# Recognition of PhnG by a Helical Minibinder

Target sequence: MHDLIQSRPAPHTERQHWIGVLARARRSELQPHEDALRDVEYQLIRAPEIGMTLVRGRMGGNGAPFNVGEMSVTRCVVRLADGRTGYSYLAGRDKVHAELAALADAHLQGTQQRHWLDQVITPLAQAQAERRALKEADTAATKVEFFTLVRGEN

Starting binder sequence: PSPEMLRAIQEMIEVVKEIVEEEKRRKGSDVLDVEDYKRVLARIMKEFGISSLEELMEFLMVLQGQTEDDELFNHLIDMLLVVEEMERAQ

The predicted pose of the binder on its target:
């Protein structure tokens, strides 16, 4: 009976946050943590598995679907010896990334949550925020240039 | 991905976002539970001609990887977790 079996998604949970951070991470950002993440007894309930999905478009929001192409996805499910289950759902074909992300999700559901948030999630989220800020700065610079031309300011 | 593929994915994202928002309006709440997500997932499957849980999982994973809307991303994670549970129940 059981919290894990009956676990329901809750809005704005910390788990949604770290699953998202892990999915958006670069493999190179997770790699330094590999030894620590694997330092536990675990089973691969679903070994890292690459799948393909069709990407379909719709015309005018109500049109019939049409096939644009295919994209690779990779998923992994791990279970720690104490029953915690970690999931990863990634775009792309990186099996190592998928396994490490699933392990991190499992670790984060336990008594060492603060440690893993501080050591893995927060640094990844900060790196992702920096990348987003650089992207927004490029957009803002373009917007300011256009705005300046219209107003004649400099 | 090509610019055409990225545009198609953005269109798919907008459709899924609207399906989620319609369920929120039907429920009268921004908080969706497992049963609410099952209704959303059924709508997604019908809308996109998806016929299996494996195909649904892969579809949602593509959208998750491409969306930059944090609220929708969180809904996609919740949906993926619901689909995983549904697969295990089979």
């Amino acid at each position: 009976m059981h919290d894990l079996i009956q676990s329901r998604p809750a809005p704005h949970t910390e788990r949604q946050h770290w699953i998202g951070v892990l999915a958006r991470a670069r493999r190179s950002e997770l790699q330094p943590h590999e030894d620590a993440l694997r330092d536990v007894e675990y089973q691969l309930i679903r070994a890292p598995e690459i799948g393909m999905t069709l990407v379909r478009g719709r015309m005018g929001g109500n049109g019939a679907p049409f096939n644009v192409g295919e994209m690779s996805v990779t998923r992994c499910v791990v279970r720690l010896a104490d029953g915690r289950t970690g999931y990863s759902y990634l775009a792309g074909r990186d099996k190592v990334h998928a396994e490490l992300a699933a392990l991190a999700d499992a670790h984060l559901q336990g008594t060492q949550q603060r440690h893993w948030l501080d050591q893995v999630i927060t640094p990844l989220a900060q790196a992702q925020a920096e990348r987003r800020a650089l992207k927004e700065a490029d957009t803002a610079a373009t917007k300011v240039e256009f705005f300046t031309l219209v107003r004649g300011e400099n | 991905p090509s610019p055409e593929m990225l545009r198609a994915i953005q269109e798919m994202i907008e459709v899924v976002k609207e399906i989620v928002e319609e369920e929120k309006r039907r429920k009268g709440s921004d908080v969706l539970d497992v049963e609410d997500y099952k209704r959303v997932l059924a709508r997604i499957m019908k809308e996109f001609g998806i016929s299996s849980l494996e195909e649904l999982m892969e579809f949602l994973m593509v959208l998750q990887g491409q969306t930059e809307d944090d609220e929708l991303f969180n809904h996609l994670i919740d949906m993926l977790l619901v689909v995983e549970e549904m697969e295990r129940a089979q």

The target is PhnG, a subunit of alpha-D-ribose 1-methylphosphonate 5-triphosphate synthase. Its site spans a β-sheet and neighboring helices. Helices 1 and 3 of the 90-residue binder lie against the sheet, around target Val55, Met71, Val73 and Tyr89. Helix 4 runs along target Gln16, Ile19 and Arg24 and ends near Arg75.

All structures and effects here come from computational prediction, not measurement. Each variant is compared with its parent, the best design up to that point, and every substitution is in the binder.

## The face of the sheet

If E58R is engineered into the binder, the target is predicted to find it a tighter partner. Glu58, in helix 3, packs against target Val73; arginine keeps that contact and also reaches Gly51, while binder Met5 gains contact with target Val68. The longer side chain probably covers the sheet better, and its charge may suit nearby target Glu49. This variant becomes the parent.

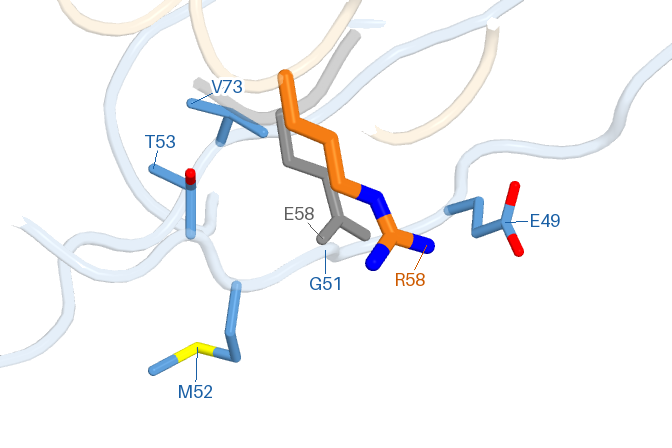
E58R, with the old side chain in gray, the new in orange, and target residues including Glu49, Gly51 and Val73 in blue. These views use one predicted model apiece and draw its polar contacts as dashes; the discussion ignores those that don't recur across predictions.

For M12Q, the computed consequence for complex formation is a gain. Met12, in helix 1, only grazes target Val55 and Arg56, whereas glutamine hydrogen-bonds to the Arg56 backbone. An amide plausibly serves an exposed strand backbone better than a nonpolar side chain does. Binder Arg58 also picks up target Thr53, and M12Q is carried forward.

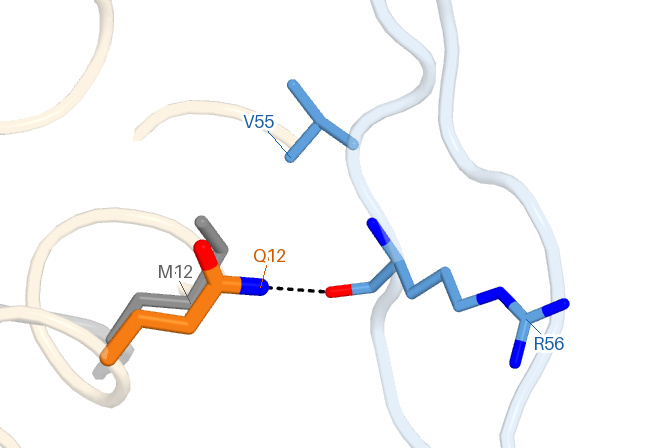
M12Q beside target Val55 and Arg56.

## Around target Arg46 and Arg75

Once R58E+E84L+E87D is made, the modelled interaction is severely undermined, and no reliable binding arrangement emerges. The parent's Arg58 packs on the sheet and hydrogen-bonds to the target Met52 backbone. In helix 4, Glu84 and Glu87 both form salt bridges with target Arg46 and Arg75. Because the starting design docks with Glu58, the helix 4 changes are the likelier cause.

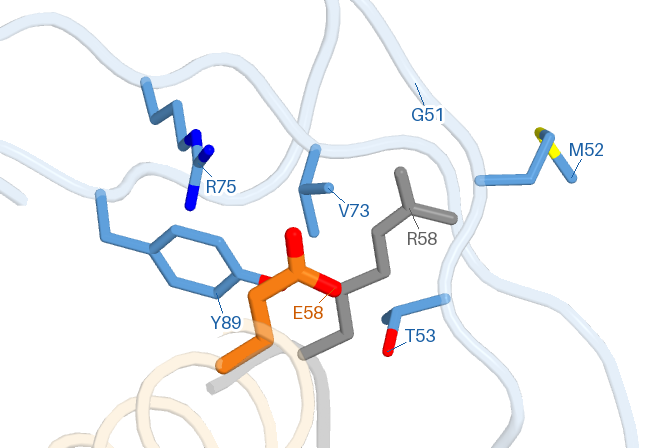
R58E near target Gly51, Met52, Thr53 and Val73.

Applied to the parent, E54Q+I77V+E84P is predicted to be highly detrimental, leaving no dependable pose. Glu54, in helix 3, pairs with target Arg75 despite lying near Glu49, and Ile77, in helix 4, packs against target Gln16 and Ile19. The variant removes charges, shortens a packing side chain and puts proline in a helix; any of these could contribute.

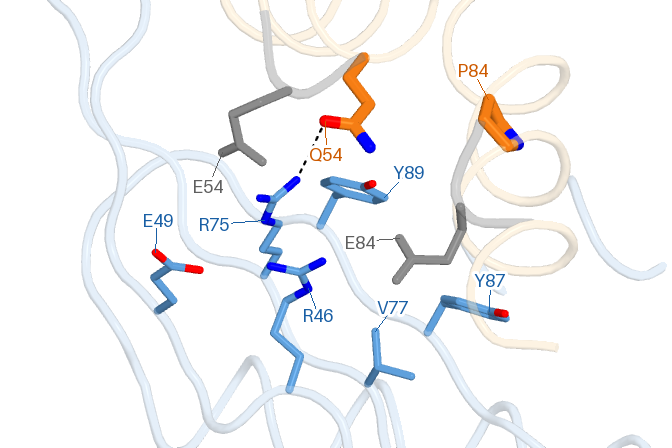
E84P and E54Q near target Arg46, Glu49, Arg75 and Tyr89.

With E84Q alone, the target is expected to find the binder a far looser partner, and the model cannot place it with confidence. Besides its salt bridges, Glu84 packs against target Tyr87 and hydrogen-bonds to Tyr89. Glutamine has nearly the same shape and can still hydrogen-bond, so the negative charge appears to be the essential feature.

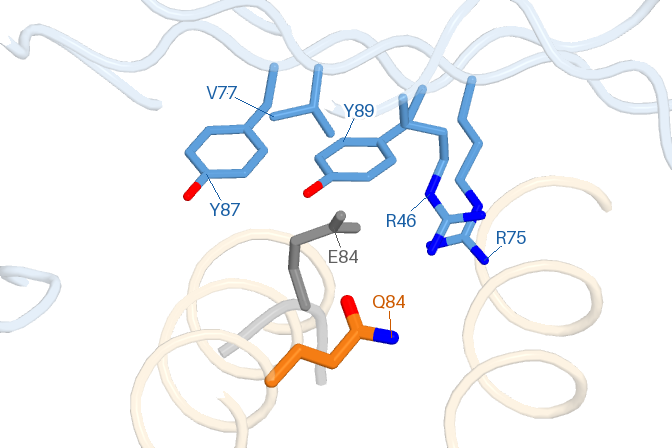
E84Q laid onto the parent's pose, near target Arg46, Arg75, Tyr87 and Tyr89.

## The tyrosine patch and its borders

The predicted consequence of D30Y+Q66Y+L81E is a loss. Loop position 30 makes no lasting target contact with either side chain, and Tyr66, in helix 3, packs against target Met71, which glutamine only brushes. In helix 4, Glu81 trades leucine's packing on target Tyr87 and Tyr89 for a salt bridge with Arg15, while binder Asp78 stops packing on target Gln16. That trade may be unfavorable, although it is not tested alone.

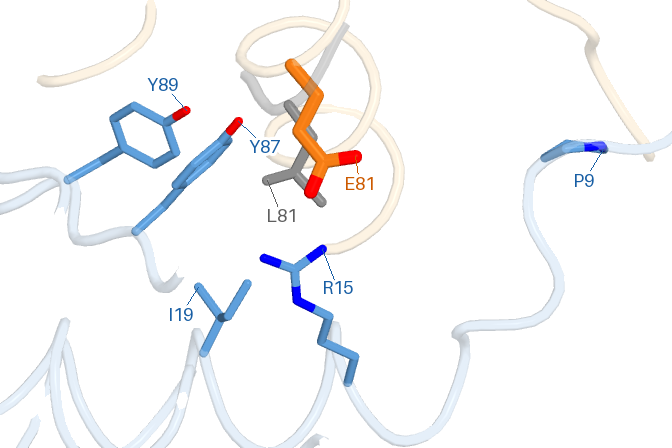
L81E among target Arg15, Ile19, Tyr87 and Tyr89.

Once A8I+E68R+E84D is introduced, the computed interaction is greatly weakened and the pose becomes uncertain. Isoleucine adds bulk in helix 1, where Ala8 skims target Val55 and Val68. Arginine reverses the charge of loop residue Glu68, the partner of target Lys135. Asp84 stays acidic but is shorter. Crowding, repulsion and lost reach are all possible causes.

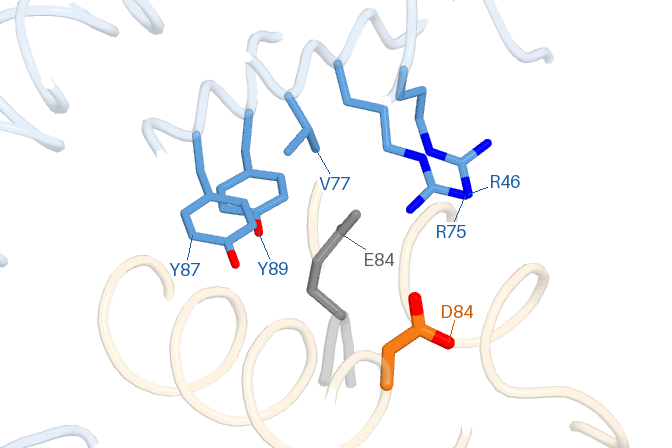
E84D laid onto the parent's pose, near target Arg46, Arg75, Tyr87 and Tyr89.

In helix 3, G65L is predicted to be detrimental to binding. Gly65 hardly meets target Ala91; leucine packs against both Leu90 and Ala91, and binder Glu84 gains packing on target Tyr89. However, the salt bridge from binder Glu68 to target Lys135 disappears. The extra bulk may displace the adjoining loop, costing more than the new packing returns.

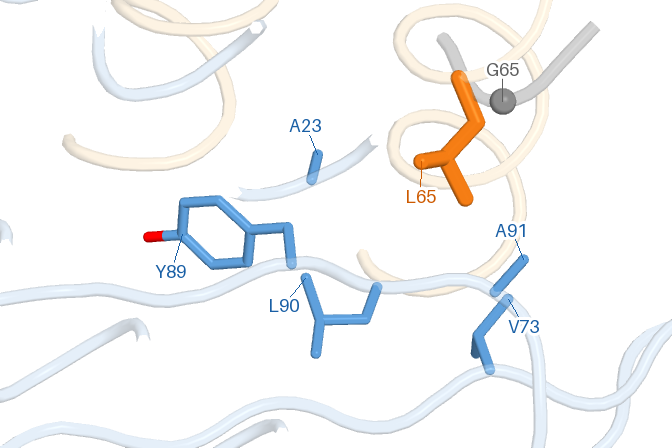
G65L beside target Leu90 and Ala91.

## The central strands and their edge

If D30V+E54K+M61Y is built in, the target is predicted to find a much looser partner, with no well-defined pose. Asp30 has no regular contact to lose, but Lys54 puts a positive charge where glutamate pairs with target Arg75. Tyr61 replaces a helix 3 methionine nestled among target Val73, Thr74, Arg75 and Tyr89. Either repulsion or poor fit could be responsible.

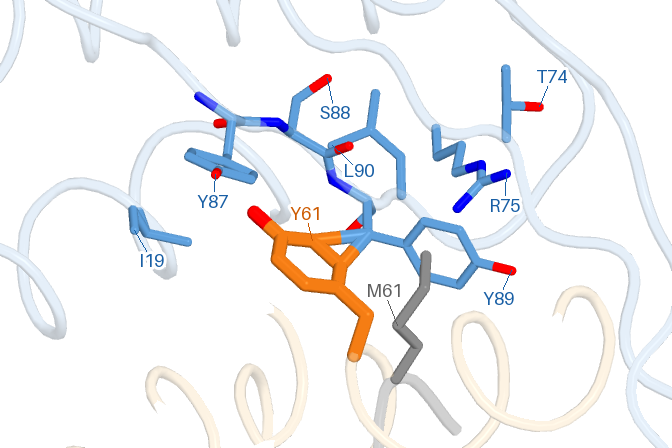
M61Y near target Thr74, Arg75, Tyr89 and Leu90.

For E4F+A8L+E71T, the computed result is a large loss, and no convincing complex forms. In helix 1, Glu4 lightly touches target Val68, and Ala8 sits over the stretch from Val55 to Gly57. Glu71, in helix 4, has no persistent contact. Light contact need not mean spare room, so the larger side chains may crowd the sheet, though their effects cannot be separated.

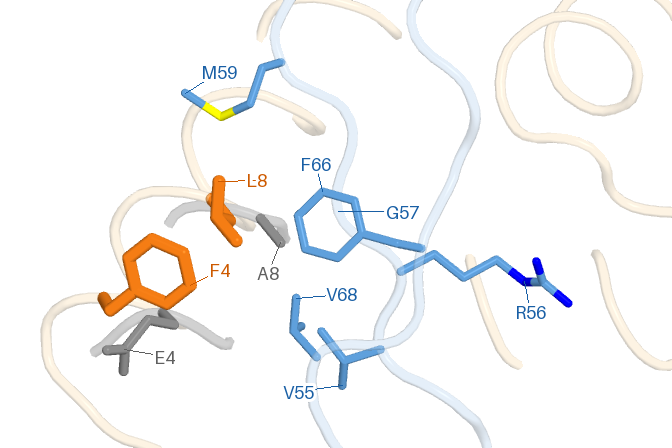
A8L and E4F near target Val55, Gly57, Phe66 and Val68.

Once Q66I is made, the predicted interaction remains about as strong as the parent's. Isoleucine packs against target Met71, which Gln66 only brushes. The added contact brings no evident benefit, and glutamine stays.

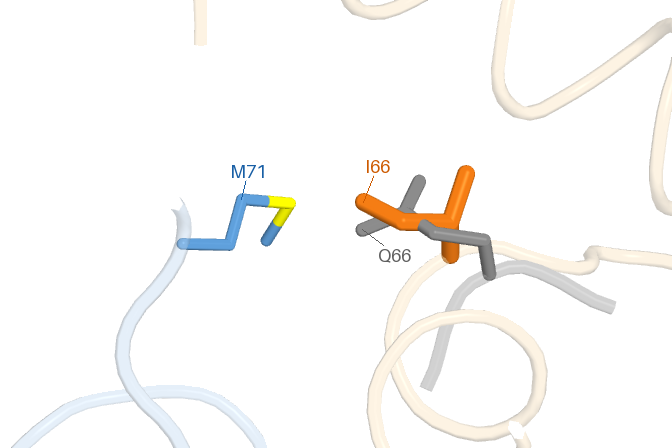
Q66I beside target Met71.

Applied alone, M61F is predicted to be very damaging, and the binder loses its defined placement. Met61 can bend to fit between target Val73, Thr74, Arg75 and Tyr89. A rigid ring probably cannot, an inference consistent with the earlier Tyr61 variant.

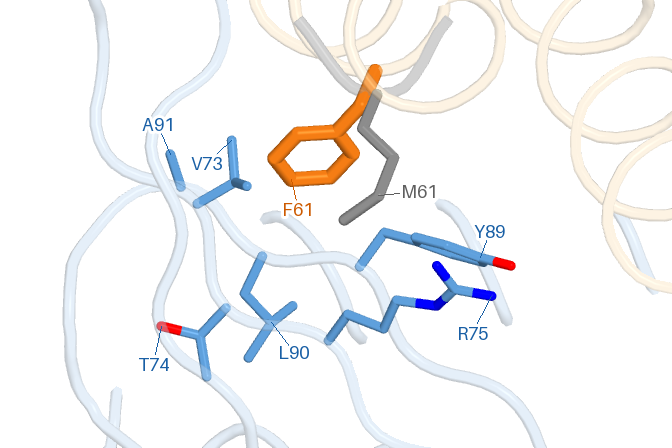
M61F among target Val73, Thr74, Arg75 and Tyr89.

## Helix 4 and the loops

If E87L is engineered in, the target is expected to find the binder a looser partner. Glu87 forms salt bridges with target Arg46 and Arg75, whereas leucine merely grazes Arg75. Lost charge pairing is the likely reason, although the cost is smaller than for E84Q.

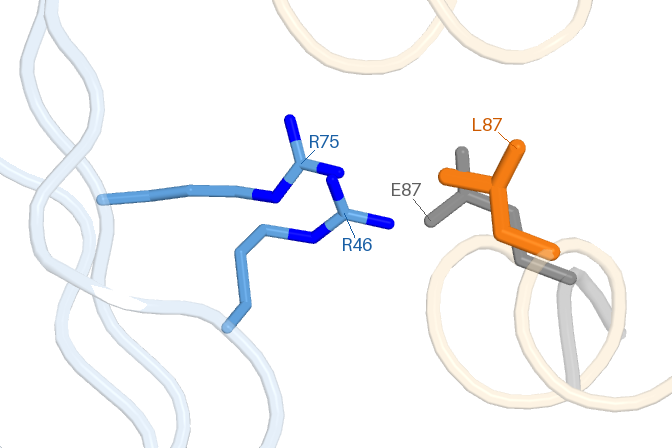
E87L beside target Arg46 and Arg75.

The modelled consequence of I77V+L81I+E84I is a large loss, with no trustworthy pose. The parent's Ile77 rests on target Gln16 and Ile19, and Leu81 on Tyr87 and Tyr89. Since neutralizing Glu84 is so costly by itself, this result says little about the other substitutions.

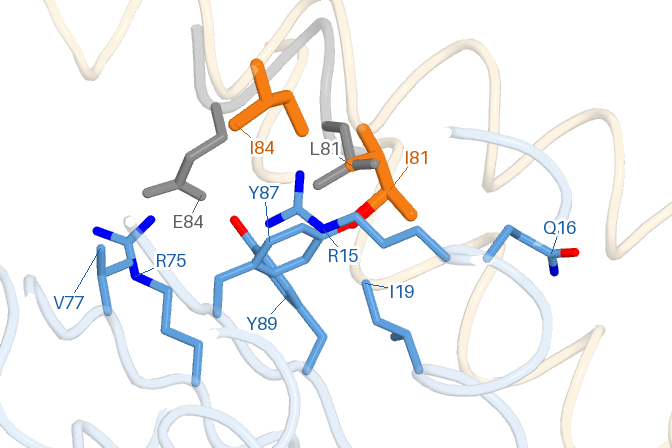
L81I and E84I near target Ile19, Arg75, Tyr87 and Tyr89.

Once L32W is made, predicted binding is essentially preserved. Neither side chain at this loop position holds a consistent target contact, which probably explains the tolerance. The parent is retained.

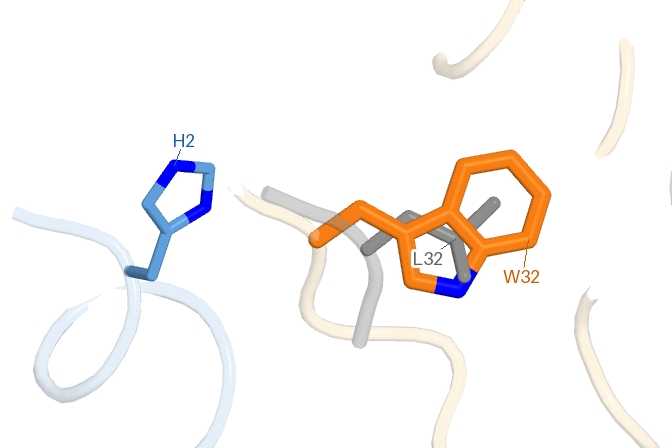
L32W near target His2, with the old binder laid onto the new pose.

Applied to the parent, K46E+E68D+L80I is predicted to be strongly beneficial. Position 46, in helix 2, has no stable target contact before or after. Asp68 keeps the salt bridge with target Lys135, and Ile80, in helix 4, keeps the packing on target Tyr89.

Elsewhere, binder Pro1 and Ile9 gain packing on target Met71, and binder Met61 shifts from target Thr74 to Leu90. Binder Arg58 loses target Thr53, and binder Asp78 loses its hydrogen bond to target Gln16. The binder may be seated slightly differently, but the contacts do not explain so large a gain, and no single substitution can be credited. All three are kept.

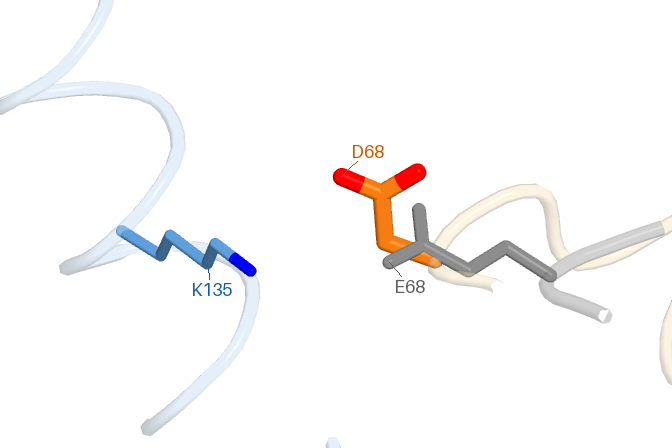
E68D beside target Lys135.

## What the target asks of a binder

The best design carries M12Q+K46E+E58R+E68D+L80I. It is predicted to bind far better than the starting design, with a confidently modelled interface.

Final binder sequence: PSPEMLRAIQEQIEVVKEIVEEEKRRKGSDVLDVEDYKRVLARIMEEFGISSLEELMRFLMVLQGQTDDDELFNHLIDMILVVEEMERAQ

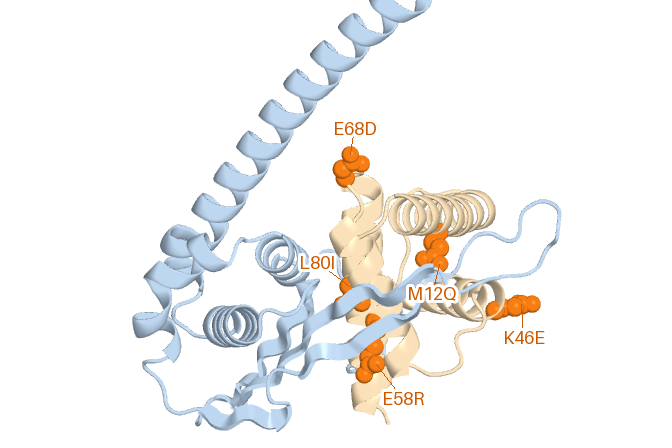
The final complex, with the target in pale blue, the binder in pale orange and the substituted side chains as orange spheres.

The predictions favor acidic side chains facing the target's basic residues. Glutamate at binder position 84 is the clearest requirement; in the final model it pairs with target Arg15 and still hydrogen-bonds to Tyr89. Binder Glu54 and Glu87 engage target Arg75, binder Asp68 meets target Lys135, and binder Asp70 meets target Arg24 and Arg132.

Over the sheet, they favor flexible methionine at binder position 61, long, basic arginine at 58 and glycine at 65. Glutamine is preferred to methionine at 12, although its hydrogen bond is not evident in the final model. Nonpolar packing completes the interface: binder Met5, Ile9 and Val62 around target Met71, and binder Phe73, Ile77, Ile80 and Leu81 along the target's helix and Tyr89.

The changes to avoid are loss of charge at binder positions 84 and 87, an aromatic ring at 61 and added bulk at 65. Enlarging Ala8 and charging Leu81 are suspect, but are tested only in combination. As Q66I and G65L show, added contact alone does not ensure tighter predicted binding.